Researcher: The binder covers a surface made of helices and neighbouring loops on a BLUF domain-containing protein from Acinetobacter equi.

The target sequence is: MVFLFFSRGYLVFKLSYTSKTTSSKEQLLIDLRNILSEARNFNVLHDVTGVLYFADGTFFQYLEGEKDDLFILKEKLEKDLRHTELQFFEMQEIEVRKFSDWAMKYVSKQSMIQQYLLSCNVLGFHPEQLSQQQVNELVDLLVFIEDHAA

The starting minibinder, 79 residues long, is: VPDDGGLTPPELLENIRLVLEGARLRRQFIAVDANRGAPGAEARMAELRRQIRAVIPELEKFPNPSRRAFREQLRRIAR

Modelled complex:
Amino acid sequence: MVFLFFSRGYLVFKLSYTSKTTSSKEQLLIDLRNILSEARNFNVLHDVTGVLYFADGTFFQYLEGEKDDLFILKEKLEKDLRHTELQFFEMQEIEVRKFSDWAMKYVSKQSMIQQYLLSCNVLGFHPEQLSQQQVNELVDLLVFIEDHAA
Amino acid sequence: VPDDGGLTPPELLENIRLVLEGARLRRQFIAVDANRGAPGAEARMAELRRQIRAVIPELEKFPNPSRRAFREQLRRIAR
């Protein structure tokens, strides 16, 4: 703690998951906009940052924040009826945020992301099949794709 | 919303490789910079700047506007 004594911050953790939308085609855009608005409101208040990627009916989300806030979010996500088949990656401490300027960045389907999954021998958008290192790389790609409007 | 849809699969793979290399170097620089009082930190940051300077022209072969902010972040570190 000696060096950190002068610039104490709190420990930052990451939480990632995949899920499948339950929205009908007609409701999808509305649900997506509401999900993003709700996430941004919570995240601003709780110093949570992250990205939501949506492609082919599948959500991938990566979140950064205090451990307790991420547990609150995990519980909220488990109760949210706008998606199903949630699969969480292990929550882990990180040294540096990847999305510090983003309460919730949104990225829609991208050729680069599709090609990355294929290069990992994953057919279709199934990030739950990736190793932790591959998920970290997927997230790195999402840092550098410009955000999209829902 | 812009996509890399004009790139062939080999071009996408090369672009992916370069973005991931740049991201790794940026992350390493930020980590060392956060502990710049540690022994060897200045030399490590100088080496990371050199590696970042080398990757920037390669990334510029793929000038998709959606990654302009990333390239600017790398340039600031490499300065």
């Amino acid at each position: 703690m000696v060096f950190l004594f002068f610039s104490r911050g709190y420990l930052v953790f990451k939480l990632s998951y995949t899920s499948k939308t339950t929205s009908s085609k007609e409701q999808l855009l509305i649900d997506l906009r509401n999900i993003l608005s709700e996430a941004r409101n919570f995240n601003v208040l709780h110093d949570v940052t992250g990205v939501l990627y949506f492609a082919d009916g599948t959500f991938f989300q990566y979140l950064e924040g205090e451990k307790d806030d991420l547990f609150i979010l995990k519980e909220k996500l488990e109760k949210d009826l706008r998606h199903t088949e949630l699969q969480f990656f292990e929550m882990q401490e990180i040294e540096v945020r990847k999305f510090s300027d983003w309460a919730m960045k949104y990225v829609s389907k991208q050729s680069m992301i599709q090609q990355y999954l294929l290069s990992c021998n994953v057919l279709g958008f199934h990030p739950e099949q990736l190793s932790q290192q591959q998920v970290n790389e997927l997230v790195d790609l999402l840092v550098f794709i410009e955000d999209h409007a829902a | 919303v812009p996509d890399d849809g004009g790139l062939t699969p080999p071009e996408l793979l090369e672009n992916i490789r370069l973005v991931l290399e740049g991201a790794r170097l940026r992350r390493q620089f930020i980590a060392v910079d956060a502990n710049r009082g540690a022994p060897g930190a200045e030399a490590r940051m100088a080496e990371l700047r050199r590696q970042i300077r080398a990757v920037i022209p390669e990334l510029e072969k793929f000038p998709n506007p959606s990654r302009r902010a990333f390239r600017e972040q790398l340039r600031r570190i490499a300065r």

How do they meet?

Modeller: The structures and binding outcomes here are all computed, not measured. The binder's first helix lies across target residues M112, Q115, L141 and F144, and its third helix also reaches F144. Every target residue we discuss is numbered above 90; lower numbers belong to the binder. Each candidate is built on and compared with the incumbent, the best design so far.

Researcher: What does A34→R do? That first-helix alanine has no stable target contact.

Modeller: Predicted binding is about the same, so the starting design stays. R34 hydrogen-bonds to the backbone of target E95, without evident benefit.

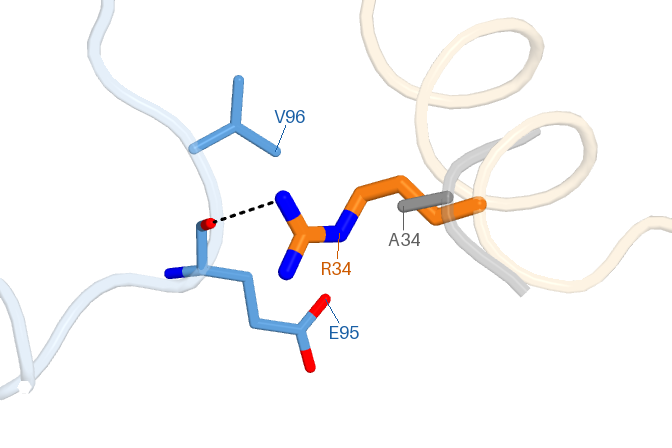
A34→R beside target E95 and V96, with the old side chain gray, the new one orange and target residues blue. In every panel, a dashed line is a polar contact in that particular model; the discussion ignores those that don't recur across predictions.

Researcher: And D4→S, R27→M and S66→E? Loop residue D4 grazes S111 and M112. R27, in the first helix, forms a salt bridge with D140 near the positive K98, and loop residue S66 lies against E146, bonding backbone to backbone.

Modeller: This is expected to be a much weaker binder. S4 makes a backbone hydrogen bond to S111, M27 rests against V96 and K98, and E66 keeps the serine's contacts. Losing the salt bridge and putting an acid beside E146 are both plausible costs.

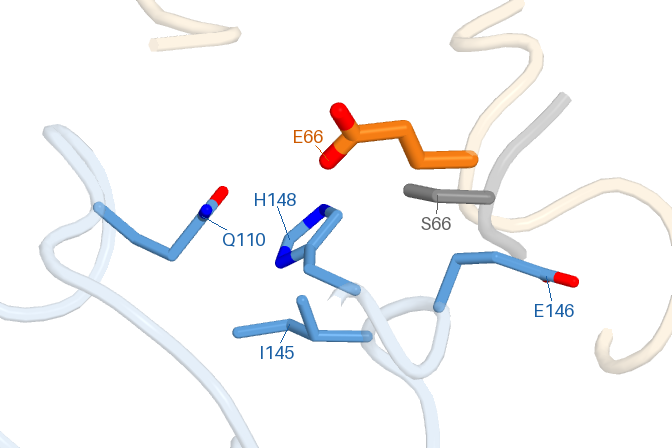
S66→E with target Q110, I145, E146 and H148.

Researcher: What about V19→I, P57→A and E72→A? V19 sits in the first helix against L141 and F144; the others, in the second and third helices, have no lasting target partners.

Modeller: Together they are predicted to improve binding, and this candidate becomes the incumbent. I19 keeps both partners and adds M112, though N15 loses its packing there. The extra carbon probably fills the hydrophobic patch better, but the alanines may contribute too.

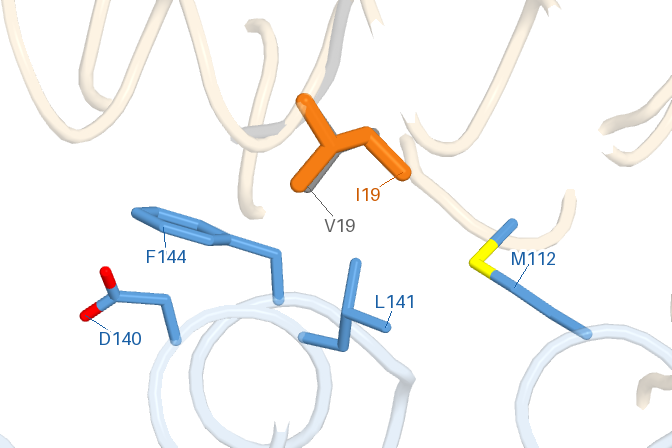
V19→I with target M112, D140, L141 and F144.

Researcher: N15, in the first helix, now only brushes M112. How does N15→Q fare?

Modeller: It is expected to be a stronger binder and is carried forward. Q15 reaches M112 and F144, presumably through its extra methylene. Elsewhere, R67 gains packing against F144, and Q73 a hydrogen bond to the K98 backbone.

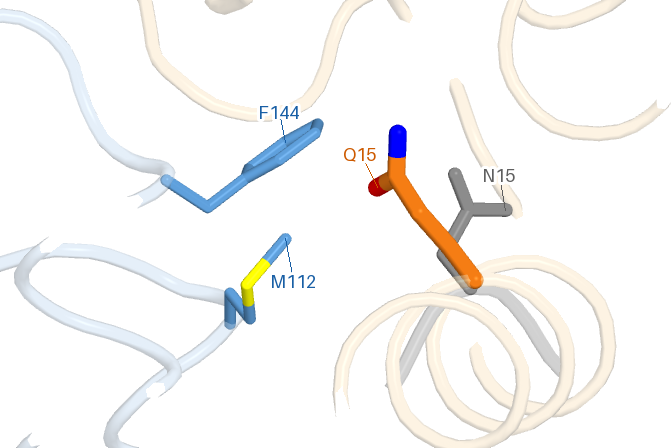
N15→Q with target M112 and F144.

Researcher: Take G22→L with Q73→V. The first-helix glycine makes no regular contact, while Q73 makes that K98 bond from the third helix.

Modeller: The pair is predicted to improve binding, giving a new incumbent. The K98 bond goes, but L22 and V73 both meet F144. So does A69, while S66 bonds to the F144 backbone and R68 reaches W102. R67 leaves F144, and F70 leaves V143. Enclosing the F144 ring in nonpolar groups seems the likely benefit, though neither replacement can be credited alone.

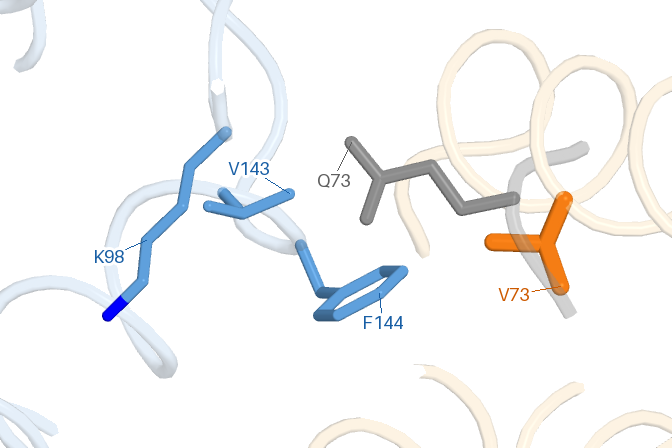
Q73→V with target K98, V143 and F144.

Researcher: What of P2→D, Q51→E and F70→L? Loop residue P2 and second-helix Q51 lack stable contacts; F70, in the third helix, touches F144.

Modeller: Expected binding hardly moves, and the incumbent stays. Neither acid engages the target, and L70 still touches F144, suggesting that this contact needs no ring on the binder's side.

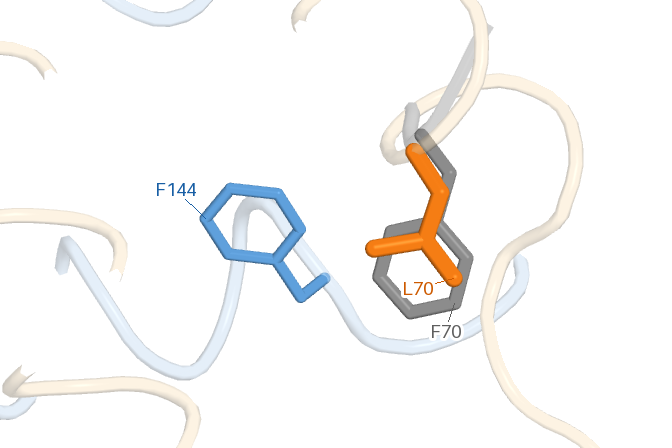
F70→L with target F144.

Researcher: And A34→R on this incumbent, where the alanine still has no partner?

Modeller: Again it is predicted to leave binding much as it is. R34 now adds packing and a salt bridge with E95 to the backbone bond. The cost of desolvating and ordering an arginine may cancel those gains.

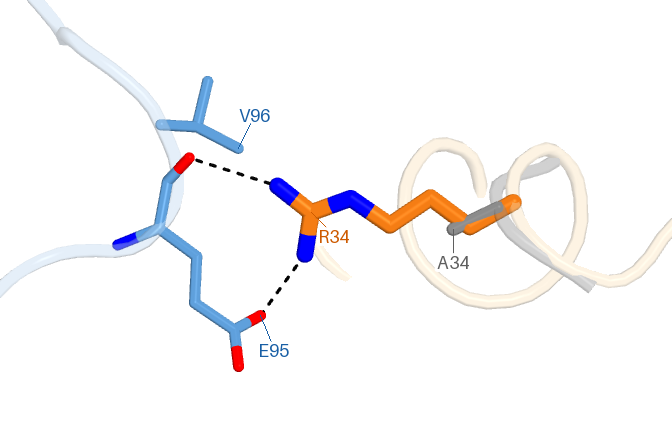
A34→R with target E95 and V96.

Researcher: How about L12→I, L13→I and F70→L? In the first helix, L12 touches S111, M112 and Q115, and L13 touches Q115. F70 meets F144.

Modeller: The candidate is expected to be a comparable binder. I12 loses S111, but the other partners of these positions remain, which apparently suffices. R27 also no longer sits close to K98.

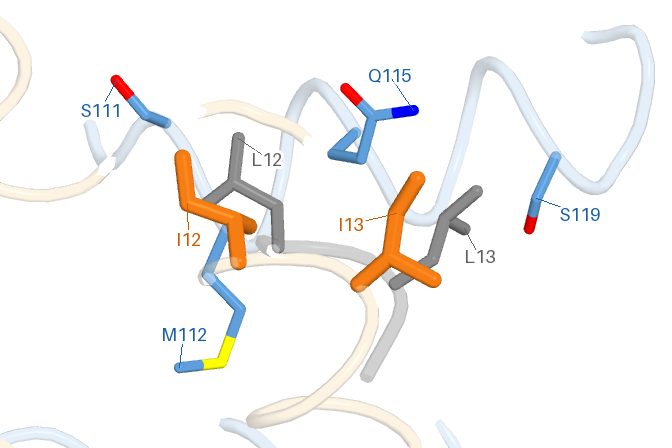
L12→I and L13→I with target S111, M112, Q115 and S119.

Researcher: Consider I16→Y and R26→L, both in the first helix. I16 nestles among M112, Q115, Y116 and L141, and R26 hydrogen-bonds to the R97 backbone.

Modeller: They are predicted to impair binding severely. The binder cannot be placed reliably, so its new contacts are unknown. Tyrosine may be too bulky for the isoleucine's niche, and leucine's side chain cannot hydrogen-bond; either could matter.

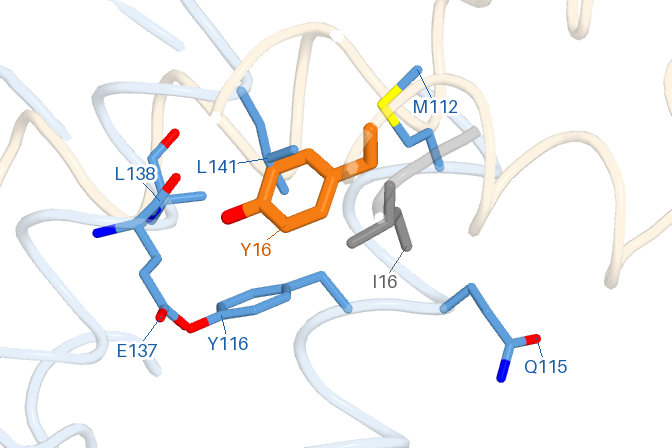
I16→Y laid onto the incumbent's pose, with target M112, Q115, Y116, E137, L138 and L141.

Researcher: What about just L12→I and F70→L, the first against S111, M112 and Q115, the second against F144?

Modeller: No real change in binding is predicted. I12 keeps M112 and Q115, and L70 keeps F144, so the useful packing probably survives.

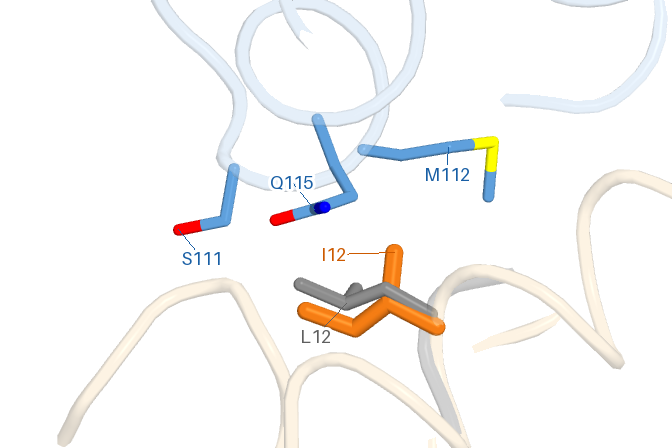
L12→I with target S111, M112 and Q115.

Researcher: And L20→K, R27→I and R75→L? First-helix L20 lies against E137 and L141, R27 pairs with D140, and third-helix R75 skims D101.

Modeller: This one is expected to be a weaker binder. K20 forms a salt bridge with E137 but leaves L141, I27 trades D140 for V96, and L75 has no lasting contact. The new charge pair seemingly fails to repay the lost packing and the old bridge.

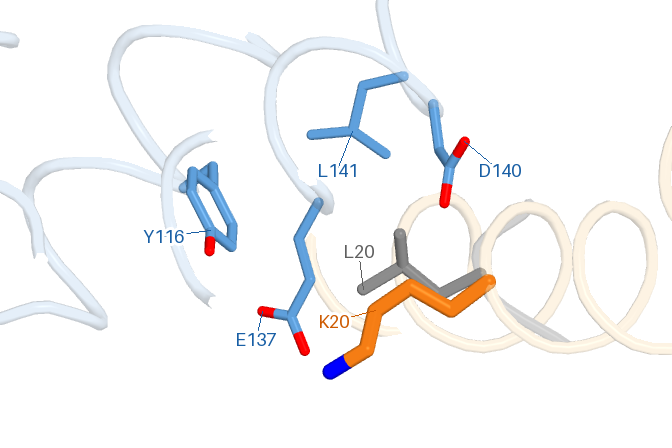
L20→K with target Y116, E137, D140 and L141.

Researcher: What does L12→I do alone, where leucine meets S111, M112 and Q115?

Modeller: Predicted binding stays level. I12 again keeps only M112 and Q115, and S66 loses its backbone bond to F144. Neither lost contact appears essential here.

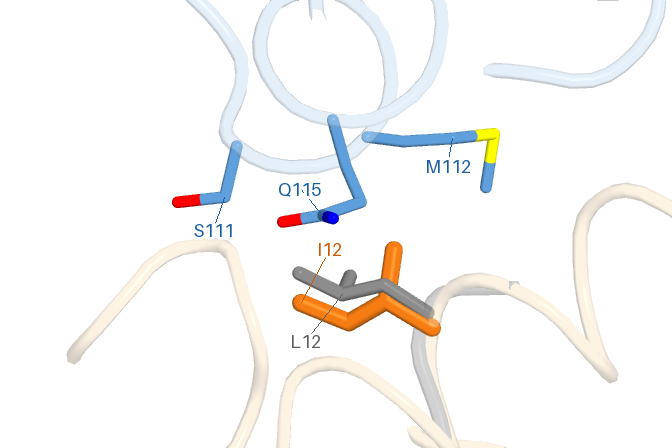
L12→I with target S111, M112 and Q115.

Researcher: R76, in the third helix, has no settled partner. What follows from R76→Y?

Modeller: A similar binder is expected. Y76 reaches V96, and R27 is no longer near K98, but the added contact may be too peripheral to matter.

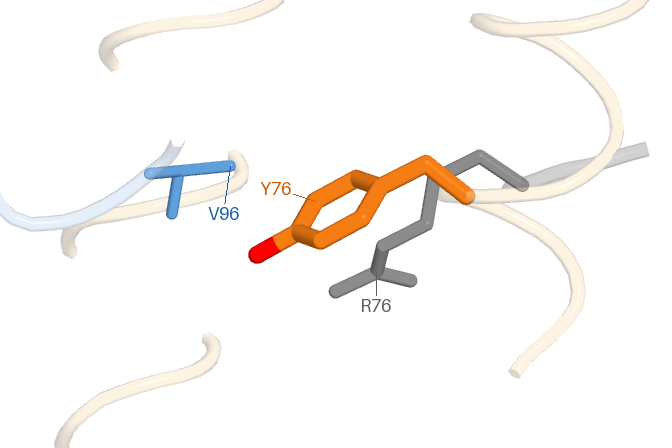
R76→Y with target V96.

Researcher: Then D3→L, N64→D and R68→K? In the loops, D3 hydrogen-bonds to S111 and N64 grazes E146. Third-helix R68 bonds to the D101 backbone and leans on W102.

Modeller: Binding is predicted to be essentially unchanged. L3 and D64 make no stable contacts, K68 keeps only W102, and S66 loses its F144 backbone bond and I145 contact. Water may readily substitute for those hydrogen bonds.

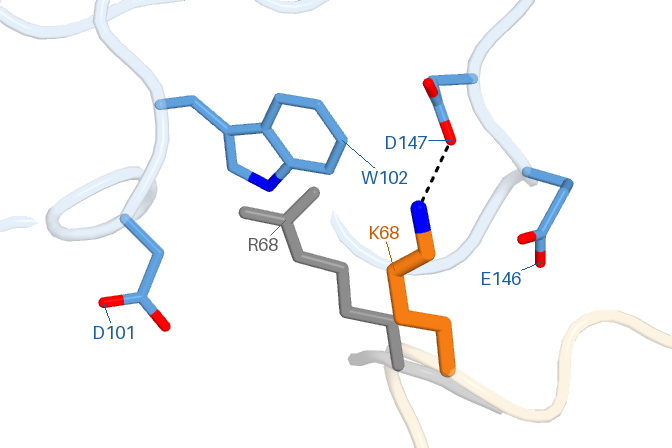
R68→K with target D101, W102, E146 and D147.

Researcher: And F70→L by itself, where the ring touches F144?

Modeller: It is predicted to be neutral for binding. Leucine retains the contact, so an aliphatic side chain appears adequate.

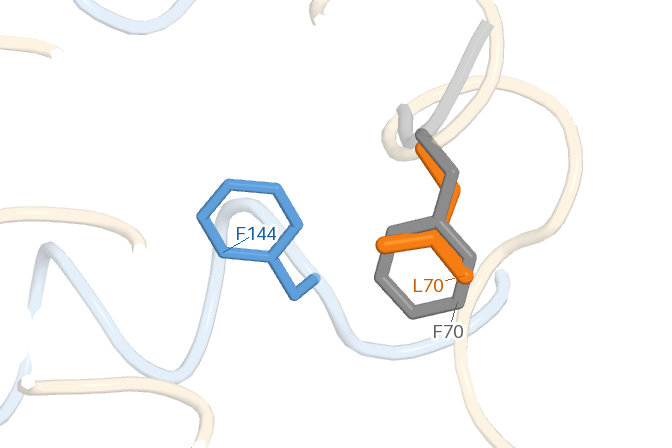
F70→L with target F144.

Researcher: What about P2→T, L22→Y and R68→I? P2 has no firm contact, L22 rests on F144, and R68 engages D101 and W102.

Modeller: A far weaker binder is expected, and the pose shifts. T2 brushes S111, Y22 has no stable partner, and I68 moves onto F144. R67 gains E146, while A69 loses F144 and S66 loses its F144 backbone bond and I145 contact. Tyrosine may disrupt the arrangement around F144, though I68 could share the responsibility.

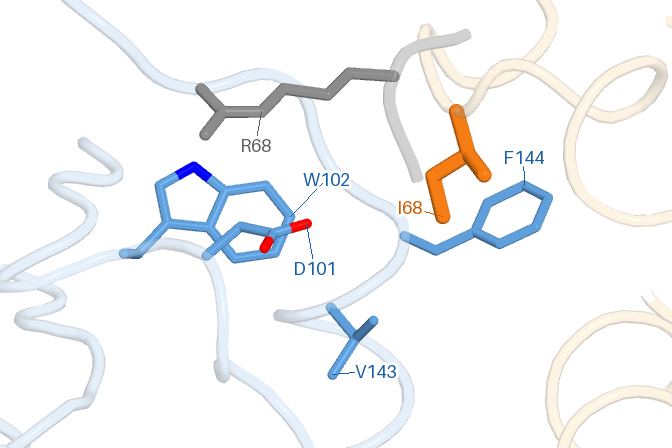
R68→I with target D101, W102, V143 and F144.

Researcher: How do N64→K and A69→L fare? N64 skims E146, and third-helix A69 touches F144.

Modeller: Modelled binding roughly matches the incumbent's. K64 has no regular partner, while L69 spans F144, I145 and E146. R68 gains a salt bridge with E146, and S66 alters its bond to F144 and leaves I145. These contacts do not explain the lack of gain.

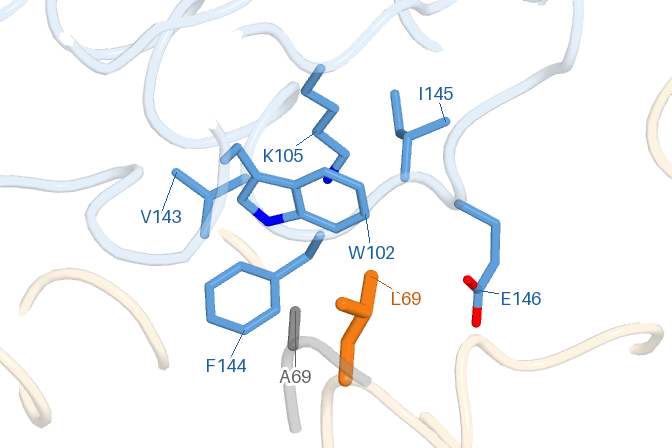
A69→L with target W102, K105, V143, F144, I145 and E146.

Researcher: And D4→N with L22→F? In the incumbent, D4 lies against S111 and L22 against F144.

Modeller: That combination is predicted to impair binding. N4 only grazes M112. F22 still meets F144, but V73 loses that contact and S66 loses I145, so the larger ring may displace its neighbours.

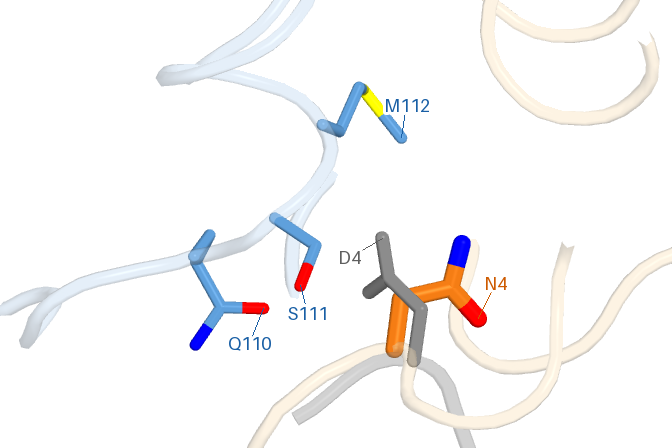
D4→N with target Q110, S111 and M112.

Researcher: What does L22→F do alone, replacing that leucine against F144?

Modeller: It too is expected to be a weaker binder. Here F22 holds no stable contact, and S66, R68 and A69 lose their packing against I145, W102 and F144 respectively. This replacement is enough for a predicted loss, probably because an aromatic ring fits poorly there.

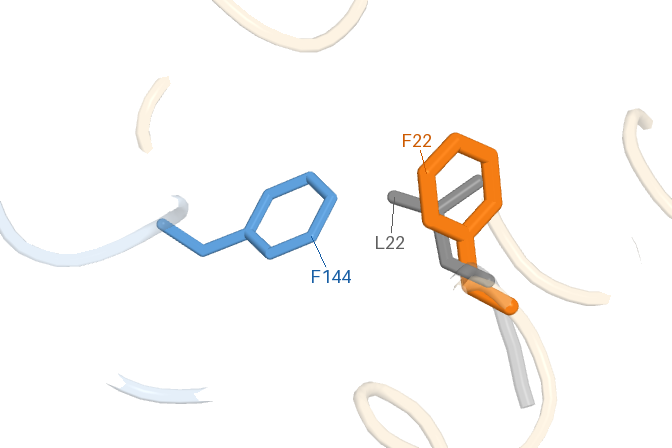
L22→F with target F144.

Researcher: Which design is best overall?

Modeller: The incumbent carrying N15→Q, V19→I, G22→L, P57→A, E72→A and Q73→V. It is expected to be a much stronger binder than the starting design, and its interface is predicted with confidence.

Its sequence is: VPDDGGLTPPELLEQIRLILELARLRRQFIAVDANRGAPGAEARMAELRRQIRAVIAELEKFPNPSRRAFRAVLRRIAR

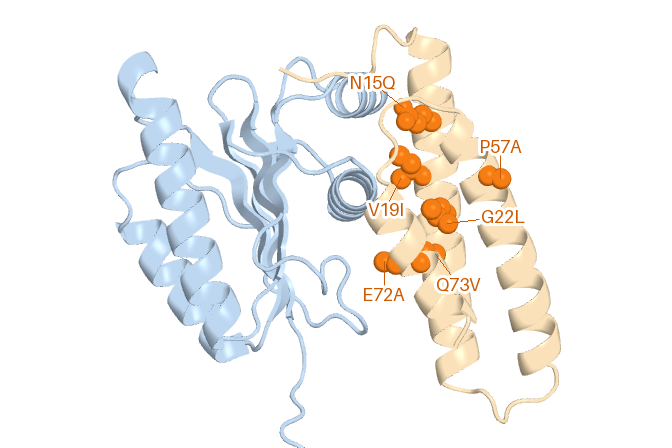
The final complex, with the target pale blue, the binder pale orange and side chains that differ from the start as orange spheres.

Researcher: So what does this target want from a binder?

Modeller: The predictions favor closely fitted nonpolar side chains over target M112, L141 and F144. Binder I16 and I19 cover that patch, with glutamine preferred to asparagine at 15, beside M112. L22, A69, F70 and V73 surround F144, although the evidence for I19 and V73 comes from grouped replacements. Isoleucine serves about as well as leucine at 12 and 13, and leucine is tolerated at 69 and 70.

They also favor keeping L20 against L141 and R27 paired with D140, and avoiding tyrosine at 16, though each of those lessons is entangled with other replacements. The clearest thing to avoid is an aromatic ring at 22. Extra outlying contacts from 34 or 76 bring no predicted gain in binding, so the fit over the central hydrophobic patch appears to matter most.